# Side-chain replacements in a nanobody designed against ThiS

The target was the sulfur carrier protein ThiS from a Chloroflexota bacterium.

Target sequence: MTRLAMIALTVNGKPEHLEEGTLLMVYLGRRGLLGGRRIAIGYNGEVVHKDHWPDVTLRQSDVLDIVHMVGGG

Starting nanobody (VHH), numbered sequentially along the chain: QVQLQESGGGLEQAGDSLRLSCAASGLTLSTNHMGWFRQAPGKEREFVAYINSDGSRKYYTNSVKGRFTISRDNAKNTVYLQMNSLKPEDTAVYYCARVYLIDDDDYDDDDNYWGQGTQVTVSS

This is the structural model for those sequences.
Amino acid sequence: MTRLAMIALTVNGKPEHLEEGTLLMVYLGRRGLLGGRRIAIGYNGEVVHKDHWPDVTLRQSDVLDIVHMVGGG
Amino acid sequence: QVQLQESGGGLEQAGDSLRLSCAASGLTLSTNHMGWFRQAPGKEREFVAYINSDGSRKYYTNSVKGRFTISRDNAKNTVYLQMNSLKPEDTAVYYCARVYLIDDDDYDDDDNYWGQGTQVTVSS
């Protein structure tokens, strides 16, 4: 019996379901968030710096906050 | 018109504590996510701390985690940054600002207001 392995997580306070093993970078790419827009990532109570985004695999019960950053001034 | 006024900055020695305040007018903080940012001379403005509208979620940049605490007093329409164990590297102008989640439907770049900031200087 083949079944899709899914995880349930919270993104910006709302429930979301993703395939098990979804990388943060893949998710951000699907959302169109990698091109030019400045964002900050809160992941399970921690800020994940951009240098470490490729190291994150999203997991069951994760809490992800994607925050619009306003930089420069 | 939205105005944010930061206060509480000063000249401190390493190891000291300081509390910054951000008073808002024209903006109801209880329905808004807020953040603290800082800009050192010759550097880009960087994120320091975030608090969501009801205070249930807080995030900190790694260099201040364990030393700084963001809080809010919605009755006073004010956000605070408690800074403990100050280091010379914390020297910067500190700003508060409204923060939007990427999914916010009414995000408007023109709604992002910055005050003049408050200077924190930490000597070794």

All structures and changes in binding described here were computed, and none was measured.

## Design 1: I102V

Replacing I102 with valine in the nanobody's CDR3 increased predicted affinity. The isoleucine had rested against the target's L33, I39, I66 and H68, with a backbone hydrogen bond to I66. Valine kept this arrangement, except that it touched V67 instead of I39, and the nanobody's Y107 gained contact with the target's R37. A shorter side chain that was still β-branched may have fitted this largely hydrophobic site more comfortably. This design became the running best.

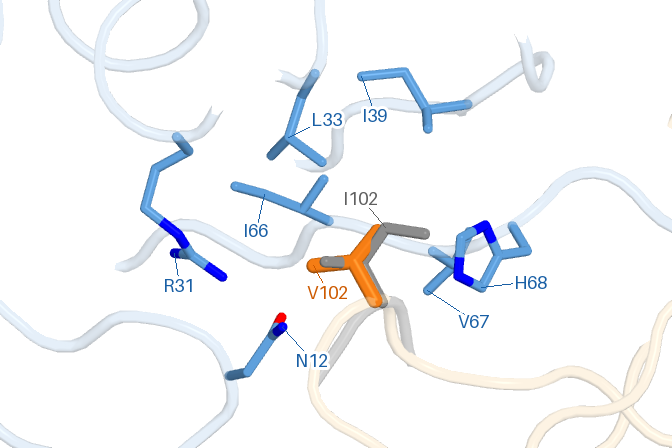
I102V, with the old side chain in gray, the new one in orange and target residues, including L33, I39, I66 and H68, in blue. Throughout, dashed lines are the polar contacts of just the one model drawn; the text follows the consensus of the predictions, so the two can differ.

## Design 2: V102M

With V102M, the nanobody was less likely to bind, by the model, than the running best. No reliable complex was predicted, so the methionine's contacts were unknown. Although hydrophobic, it is longer and more flexible than valine, and probably suited the space between the target's L33, I66 and H68 less well. Valine was retained.

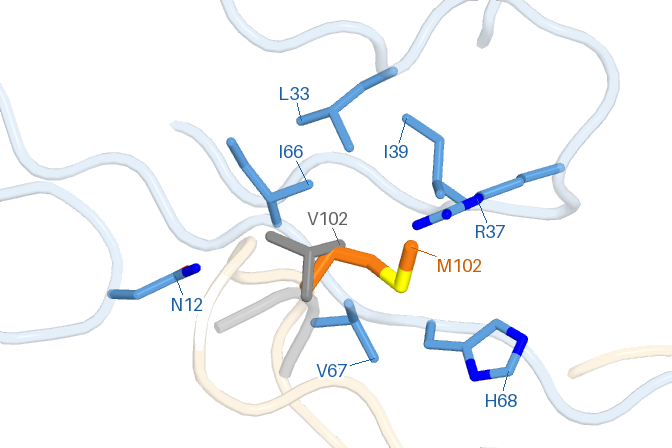
V102M near the target's L33, I39, I66 and H68.

## Design 3: D103V

The CDR3 replacement D103V sharply decreased predicted affinity. In the running best, the aspartate formed a salt bridge with R31, in a target helix, and a hydrogen bond with the target's N12. Valine's side chain can make neither interaction, which may explain why the model found no dependable placement for the nanobody. The replacement was discarded.

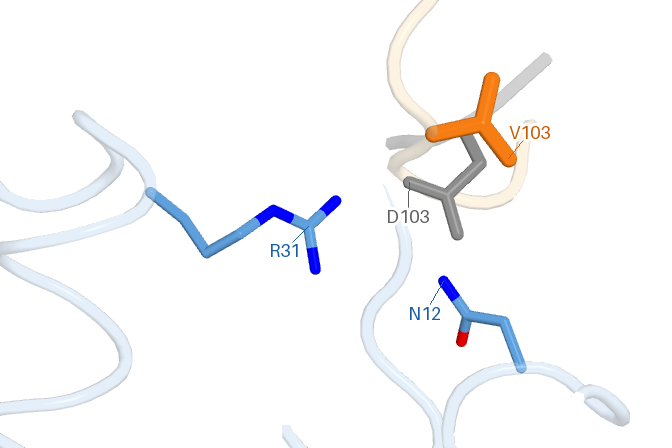
D103V with the target's N12 and R31.

## Design 4: Y50N

Y50N, in CDR2, made binding much less likely by the model. The tyrosine had lain against V67, on the target strand that also engaged CDR3. The variant's binding geometry was uncertain, but a small polar amide would be expected to cover this hydrophobic residue poorly compared with an aromatic ring. The running best kept Y50.

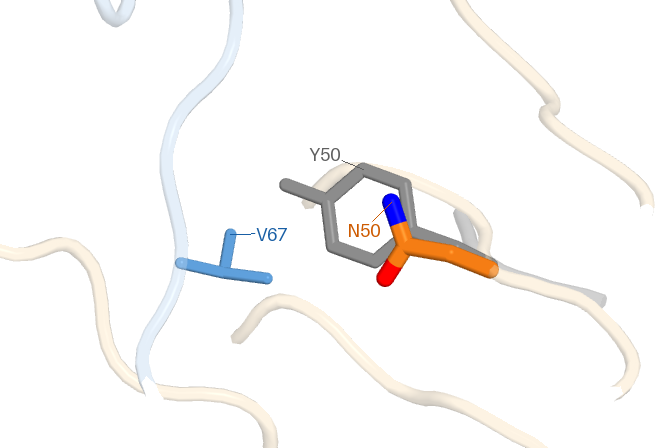
Y50N beside the target's V67.

## Design 5: V102D/Y107G

Predicted affinity fell steeply with the CDR3 pair V102D/Y107G, and no trustworthy complex emerged. The first replacement put a carboxylate where valine had met the target's L33, I66, V67 and H68. The second removed a ring that had touched the target's R37 and H68. Burying a charge among hydrophobic residues was a plausible cost, although this design alone could not separate the two effects. Neither replacement was kept.

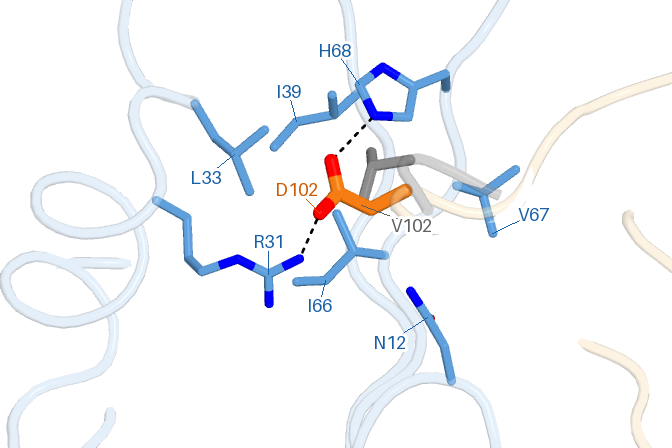
The V102D replacement among the target's L33, I66, V67 and H68.

## Design 6: L101T/Y107G

Combining L101T and Y107G in CDR3 produced a large increase in predicted affinity. Leucine had touched the target's N12 and V67, whereas threonine touched only N12. Glycine gave up the tyrosine's contacts with the target's R37 and H68, and the nanobody's V102 no longer reached V67. Since contacts were only lost, they did not explain the gain. Both replacements joined I102V in the new running best.

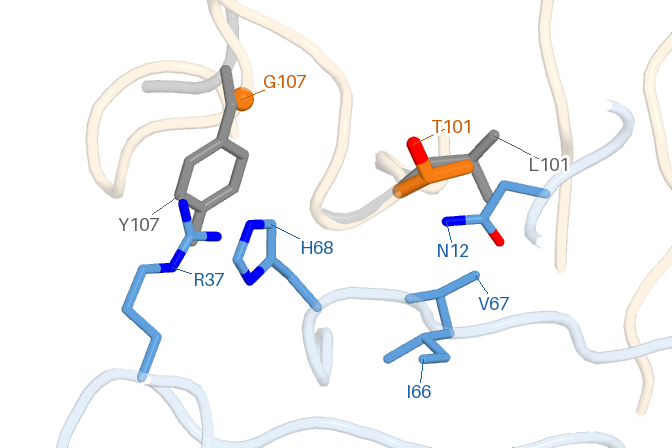
L101T/Y107G with the target's N12, R37, V67 and H68.

## Design 7: V102P

The V102P variant was far less likely to bind, according to the model. Proline preserved valine's side-chain contacts with the target's L33, I66 and H68, but the backbone hydrogen bond to I66 disappeared, as did the bond from the nanobody's D103 to the target's N12. Proline has no amide hydrogen to donate and restricts the backbone, so the result suggested that hydrophobic contact was insufficient without pairing to the target strand. Proline was not adopted.

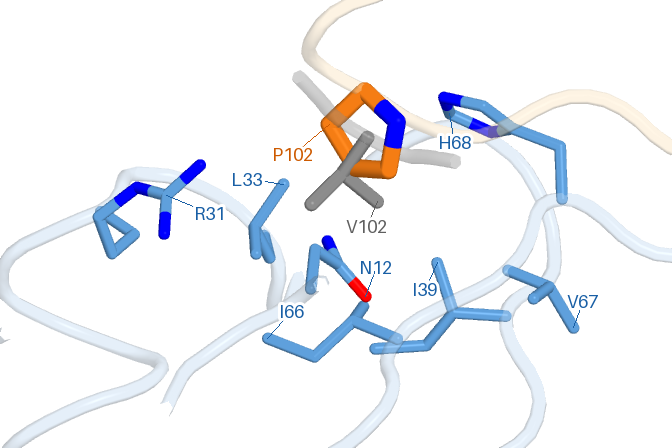
V102P against the target's L33, I66 and H68.

## Design 8: V102Y

A large decrease in predicted affinity followed V102Y. The model could not place this variant with confidence. Tyrosine was probably too bulky to occupy valine's position against the target's L33, I66 and H68 while the backbone remained bonded to I66, in keeping with the result for methionine. The running best was unchanged.

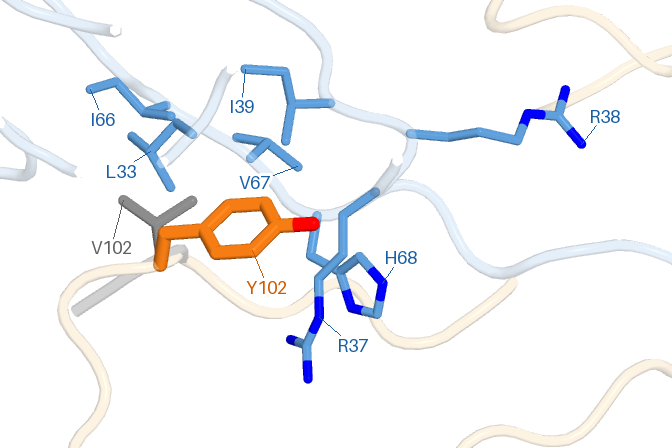
V102Y near the target's L33, R37, I66 and H68.

## Design 9: G107Y

Restoring tyrosine with G107Y left predicted affinity about the same. Where glycine had made no stable contact, the ring again met the target's R37 and H68, and the nanobody's framework residue F47 gained contact with the target's V47. These additions brought no evident benefit, and glycine stayed.

This variant differed from design 1 only by L101T, which pointed to that replacement as the main source of the gain in design 6. Threonine's β-branching may have favored an extended backbone beside the target strand.

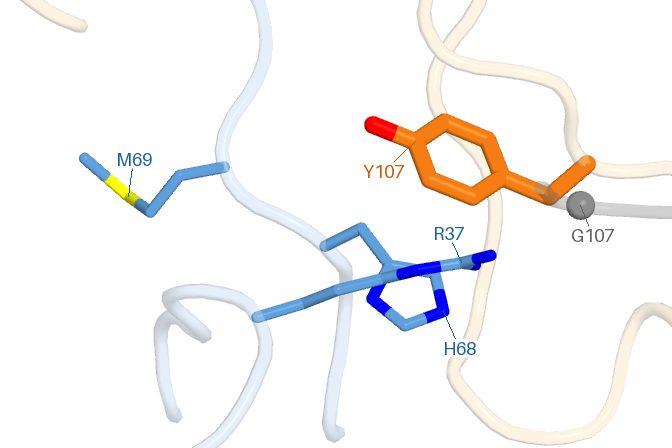
G107Y beside the target's R37, H68 and M69.

## Design 10: Y59H

Y59H, in CDR2, increased predicted affinity. Tyrosine had contacted the target's G42, G45, E46 and D65 and formed a hydrogen bond with D65. Histidine retained all of these, reached Y43, and added hydrogen bonds to the backbone of the target's Y43 and G45. Elsewhere, the nanobody's F47, Y50 and R57 gained contacts with the target's A40, D65 and V63, respectively.

The smaller ring, whose nitrogens can donate or accept hydrogen bonds, apparently matched the exposed backbone of this turn and may have let neighboring residues settle closer. Y59H was carried into the running best.

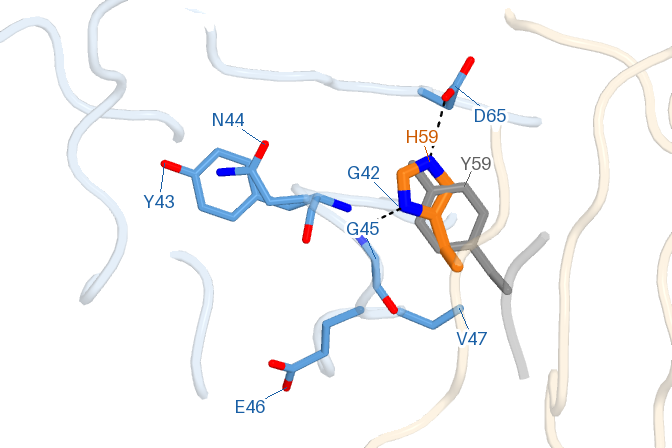
Y59H at the target segment from G42 to V47, with D65.

## Design 11: K58S

The CDR2 replacement K58S had no appreciable effect on predicted affinity. Lysine and serine each only grazed the target's G45, so the length and charge of this side chain seemed to matter little to the interface. The running best retained lysine.

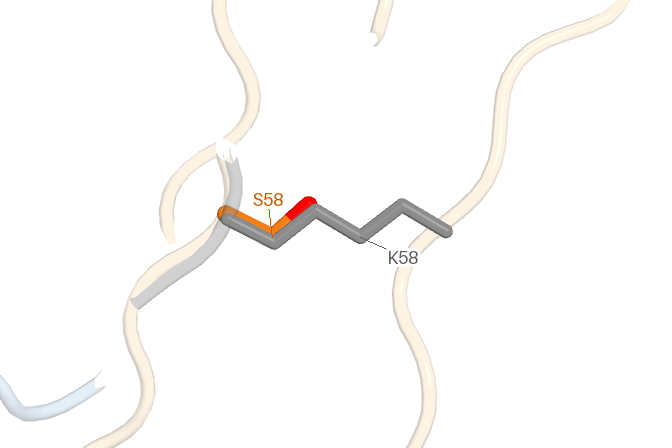
K58S, with no target residue close enough to be drawn.

## Design 12: H59D

By the model, H59D made the nanobody much less likely to bind. Aspartate still touched the target's G42, G45 and D65 and bonded to the G45 backbone, but it lost histidine's contacts with Y43 and E46 and its hydrogen bonds to Y43 and D65. It also placed a negative charge close to D65. Repulsion and lost bonding probably outweighed a new contact between the nanobody's N62 and the target's E46. Histidine remained in place.

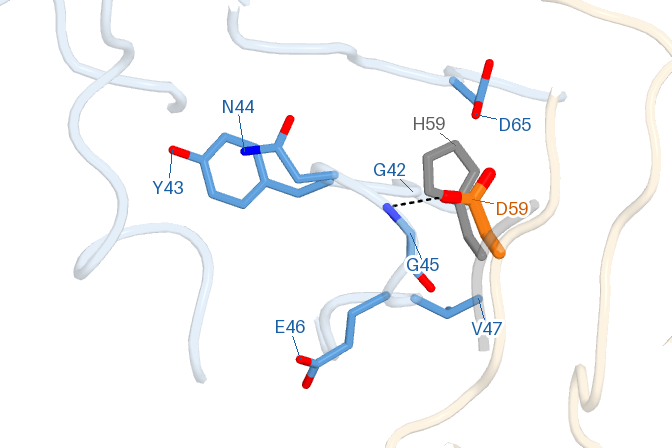
H59D with the target's G42, Y43, G45, E46 and D65.

## Design 13: D105G

Predicted affinity was essentially unchanged by D105G in CDR3. Neither aspartate nor glycine made a persistent contact with the target. Unlike the nearby D103, this acidic nanobody residue had no partner to lose, which was consistent with its being dispensable. The replacement was not carried forward.

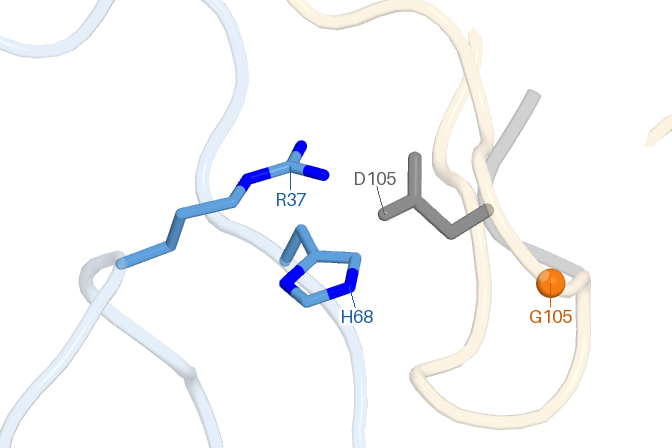
D105G with the target's R37 and H68.

## Design 14: D103H

Introducing D103H decreased predicted affinity. Histidine formed a hydrogen bond with the target's R31 in place of aspartate's salt bridge, and it touched the target's N12 without bonding to it. The loss was milder than that seen earlier with valine, suggesting that a polar group could partly stand in for the carboxylate but that R31 favored a negative charge. Aspartate was kept.

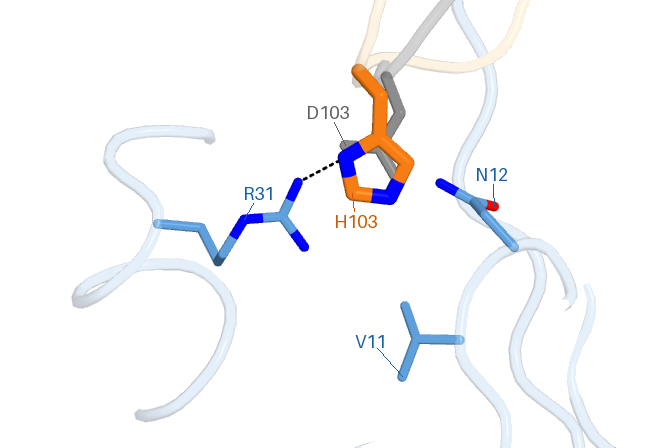
D103H near the target's V11, N12 and R31.

## Design 15: Y50N/N112M

The pair Y50N/N112M, spanning CDR2 and CDR3, greatly lowered the modelled likelihood of binding. In the running best, Y50 lay against the target's D65 and V67, and N112 against its V70, but the variant yielded no reliable structure for comparison. Y50N alone had been very unfavorable in design 4 and could have accounted for the result, leaving the effect of N112M unresolved. Both were discarded.

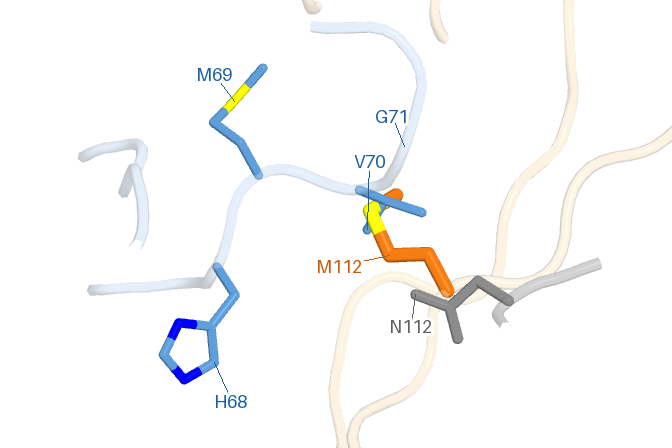
N112M near the target's H68, M69, V70 and G71, with the variant laid onto the earlier design's pose.

## Design 16: Y100F/T101I

With Y100F/T101I in CDR3, the nanobody was about as likely to bind, by the model, as the running best. Phenylalanine kept the backbone hydrogen bond to the target's H68, and isoleucine, like threonine, touched the target's N12. The bond from the nanobody's D103 to N12 was lost without an evident penalty. Although the replacements were not tested separately, the result fitted the idea that β-branching at position 101 mattered more than a hydroxyl group. Neither was adopted.

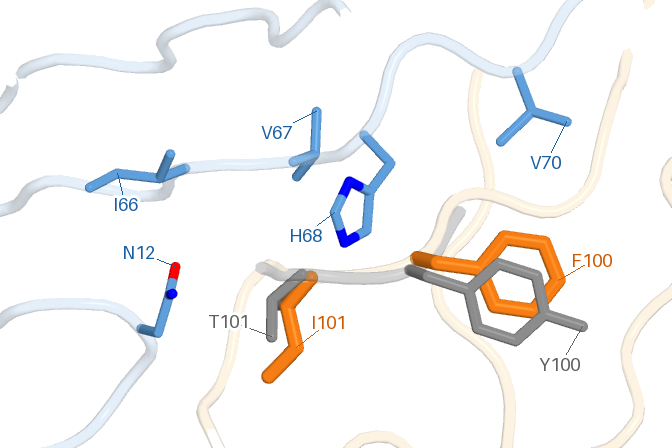
Y100F/T101I with the target's N12, I66, V67 and H68.

## Design 17: K58H/V102N

Predicted affinity decreased markedly with K58H/V102N. Histidine at position 58, like lysine, made only marginal contact with the target's G45. Asparagine at position 102 still touched the target's L33 and H68, kept the backbone bond to I66 and added a hydrogen bond to H68. However, it lost valine's packing against I66, and the nanobody's D103 lost its bond to the target's N12.

Given the earlier tolerance at position 58, a polar amide in the hydrophobic site was the likelier cause, though it was not tested alone. The running best stood.

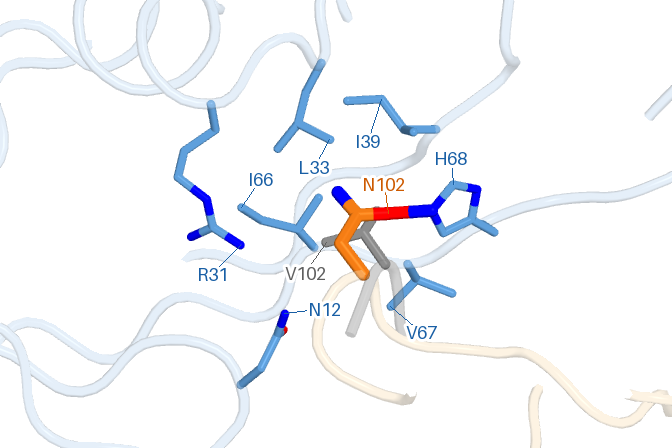
The V102N replacement among the target's L33, I66 and H68.

## Design 18: Y100N

Y100N left predicted affinity near that of the running best. Asparagine maintained the hydrogen bond to the target's H68, which joined the two backbones and did not appear to need an aromatic side chain. Tyrosine was retained.

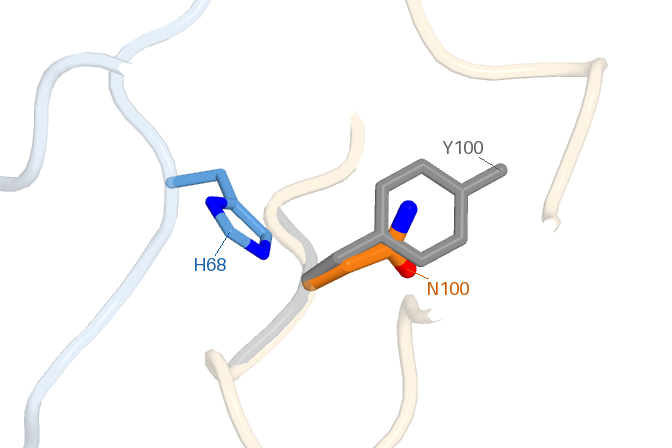
Y100N beside the target's H68.

## Design 19: Y100M/N112V

The CDR3 pair Y100M/N112V made little difference to predicted affinity. Methionine preserved the backbone bond to the target's H68, and valine contacted the target's V70 as asparagine had. The nanobody's D103 also gained a packing contact with the target's N12. Greater hydrophobicity beside V70 offered no apparent advantage in this combination, and the running best was unchanged.

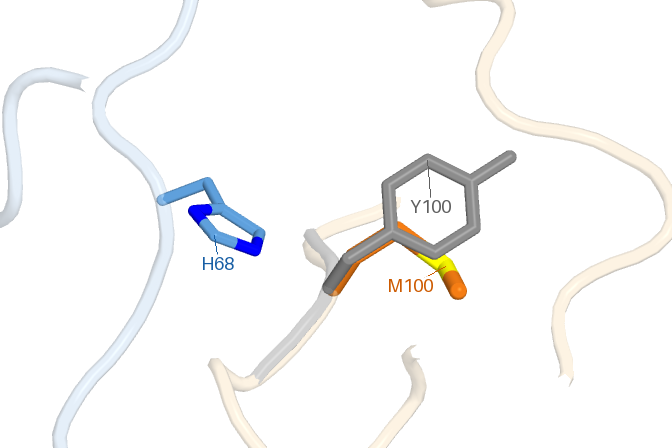
The Y100M replacement beside the target's H68.

## The final design

The best design overall was design 10, which carried Y59H/L101T/I102V/Y107G. Its predicted affinity was much higher than that of the starting nanobody, and its interface was modelled with confidence.

Final sequence: QVQLQESGGGLEQAGDSLRLSCAASGLTLSTNHMGWFRQAPGKEREFVAYINSDGSRKHYTNSVKGRFTISRDNAKNTVYLQMNSLKPEDTAVYYCARVYTVDDDDGDDDDNYWGQGTQVTVSS

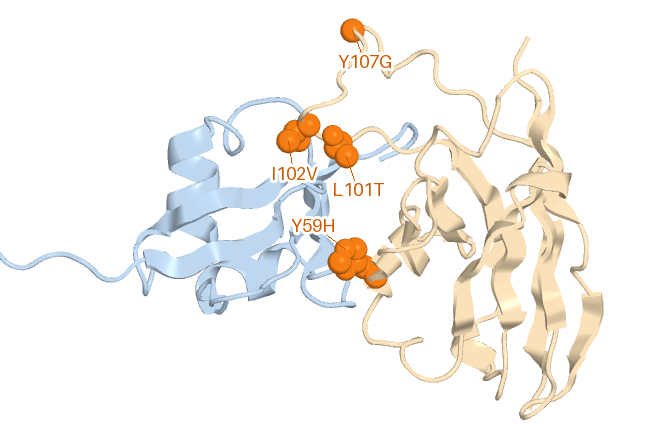
The whole final complex, with the target in pale blue, the nanobody in pale orange and side chains that differ from the start as orange spheres.

## What the predictions favored against ThiS

The predictions favored a CDR3 that paired with the target strand, through backbone hydrogen bonds from nanobody positions 100 and 102 to the target's H68 and I66. Position 102 needed a compact, β-branched hydrophobic side chain against the target's L33, I66 and H68, with valine preferred to isoleucine. Methionine, tyrosine and proline were disfavored there, as were paired replacements that introduced aspartate or asparagine. Threonine was favored over leucine at position 101, where isoleucine also appeared acceptable. Position 103 did best with aspartate, which paired with the target's R31.

In CDR2, the model favored keeping Y50 over the target's V67 and placing histidine at position 59, where it bonded to the target's D65 and the backbone of Y43 and G45. The nanobody's R57–D65 and D109–R37 salt bridges to the target and its framework contacts were also present in the final model, but their importance was not tested. Nanobody positions 58, 100, 105 and 107 tolerated change, as did 112 with valine in a paired replacement.

The changes to avoid, by these predictions, were disrupting the backbone pairing, crowding the hydrophobic site at position 102 or making it polar, exchanging the ring at position 50 for a small polar group, removing the charge opposite the target's R31, and placing an acid beside the target's D65.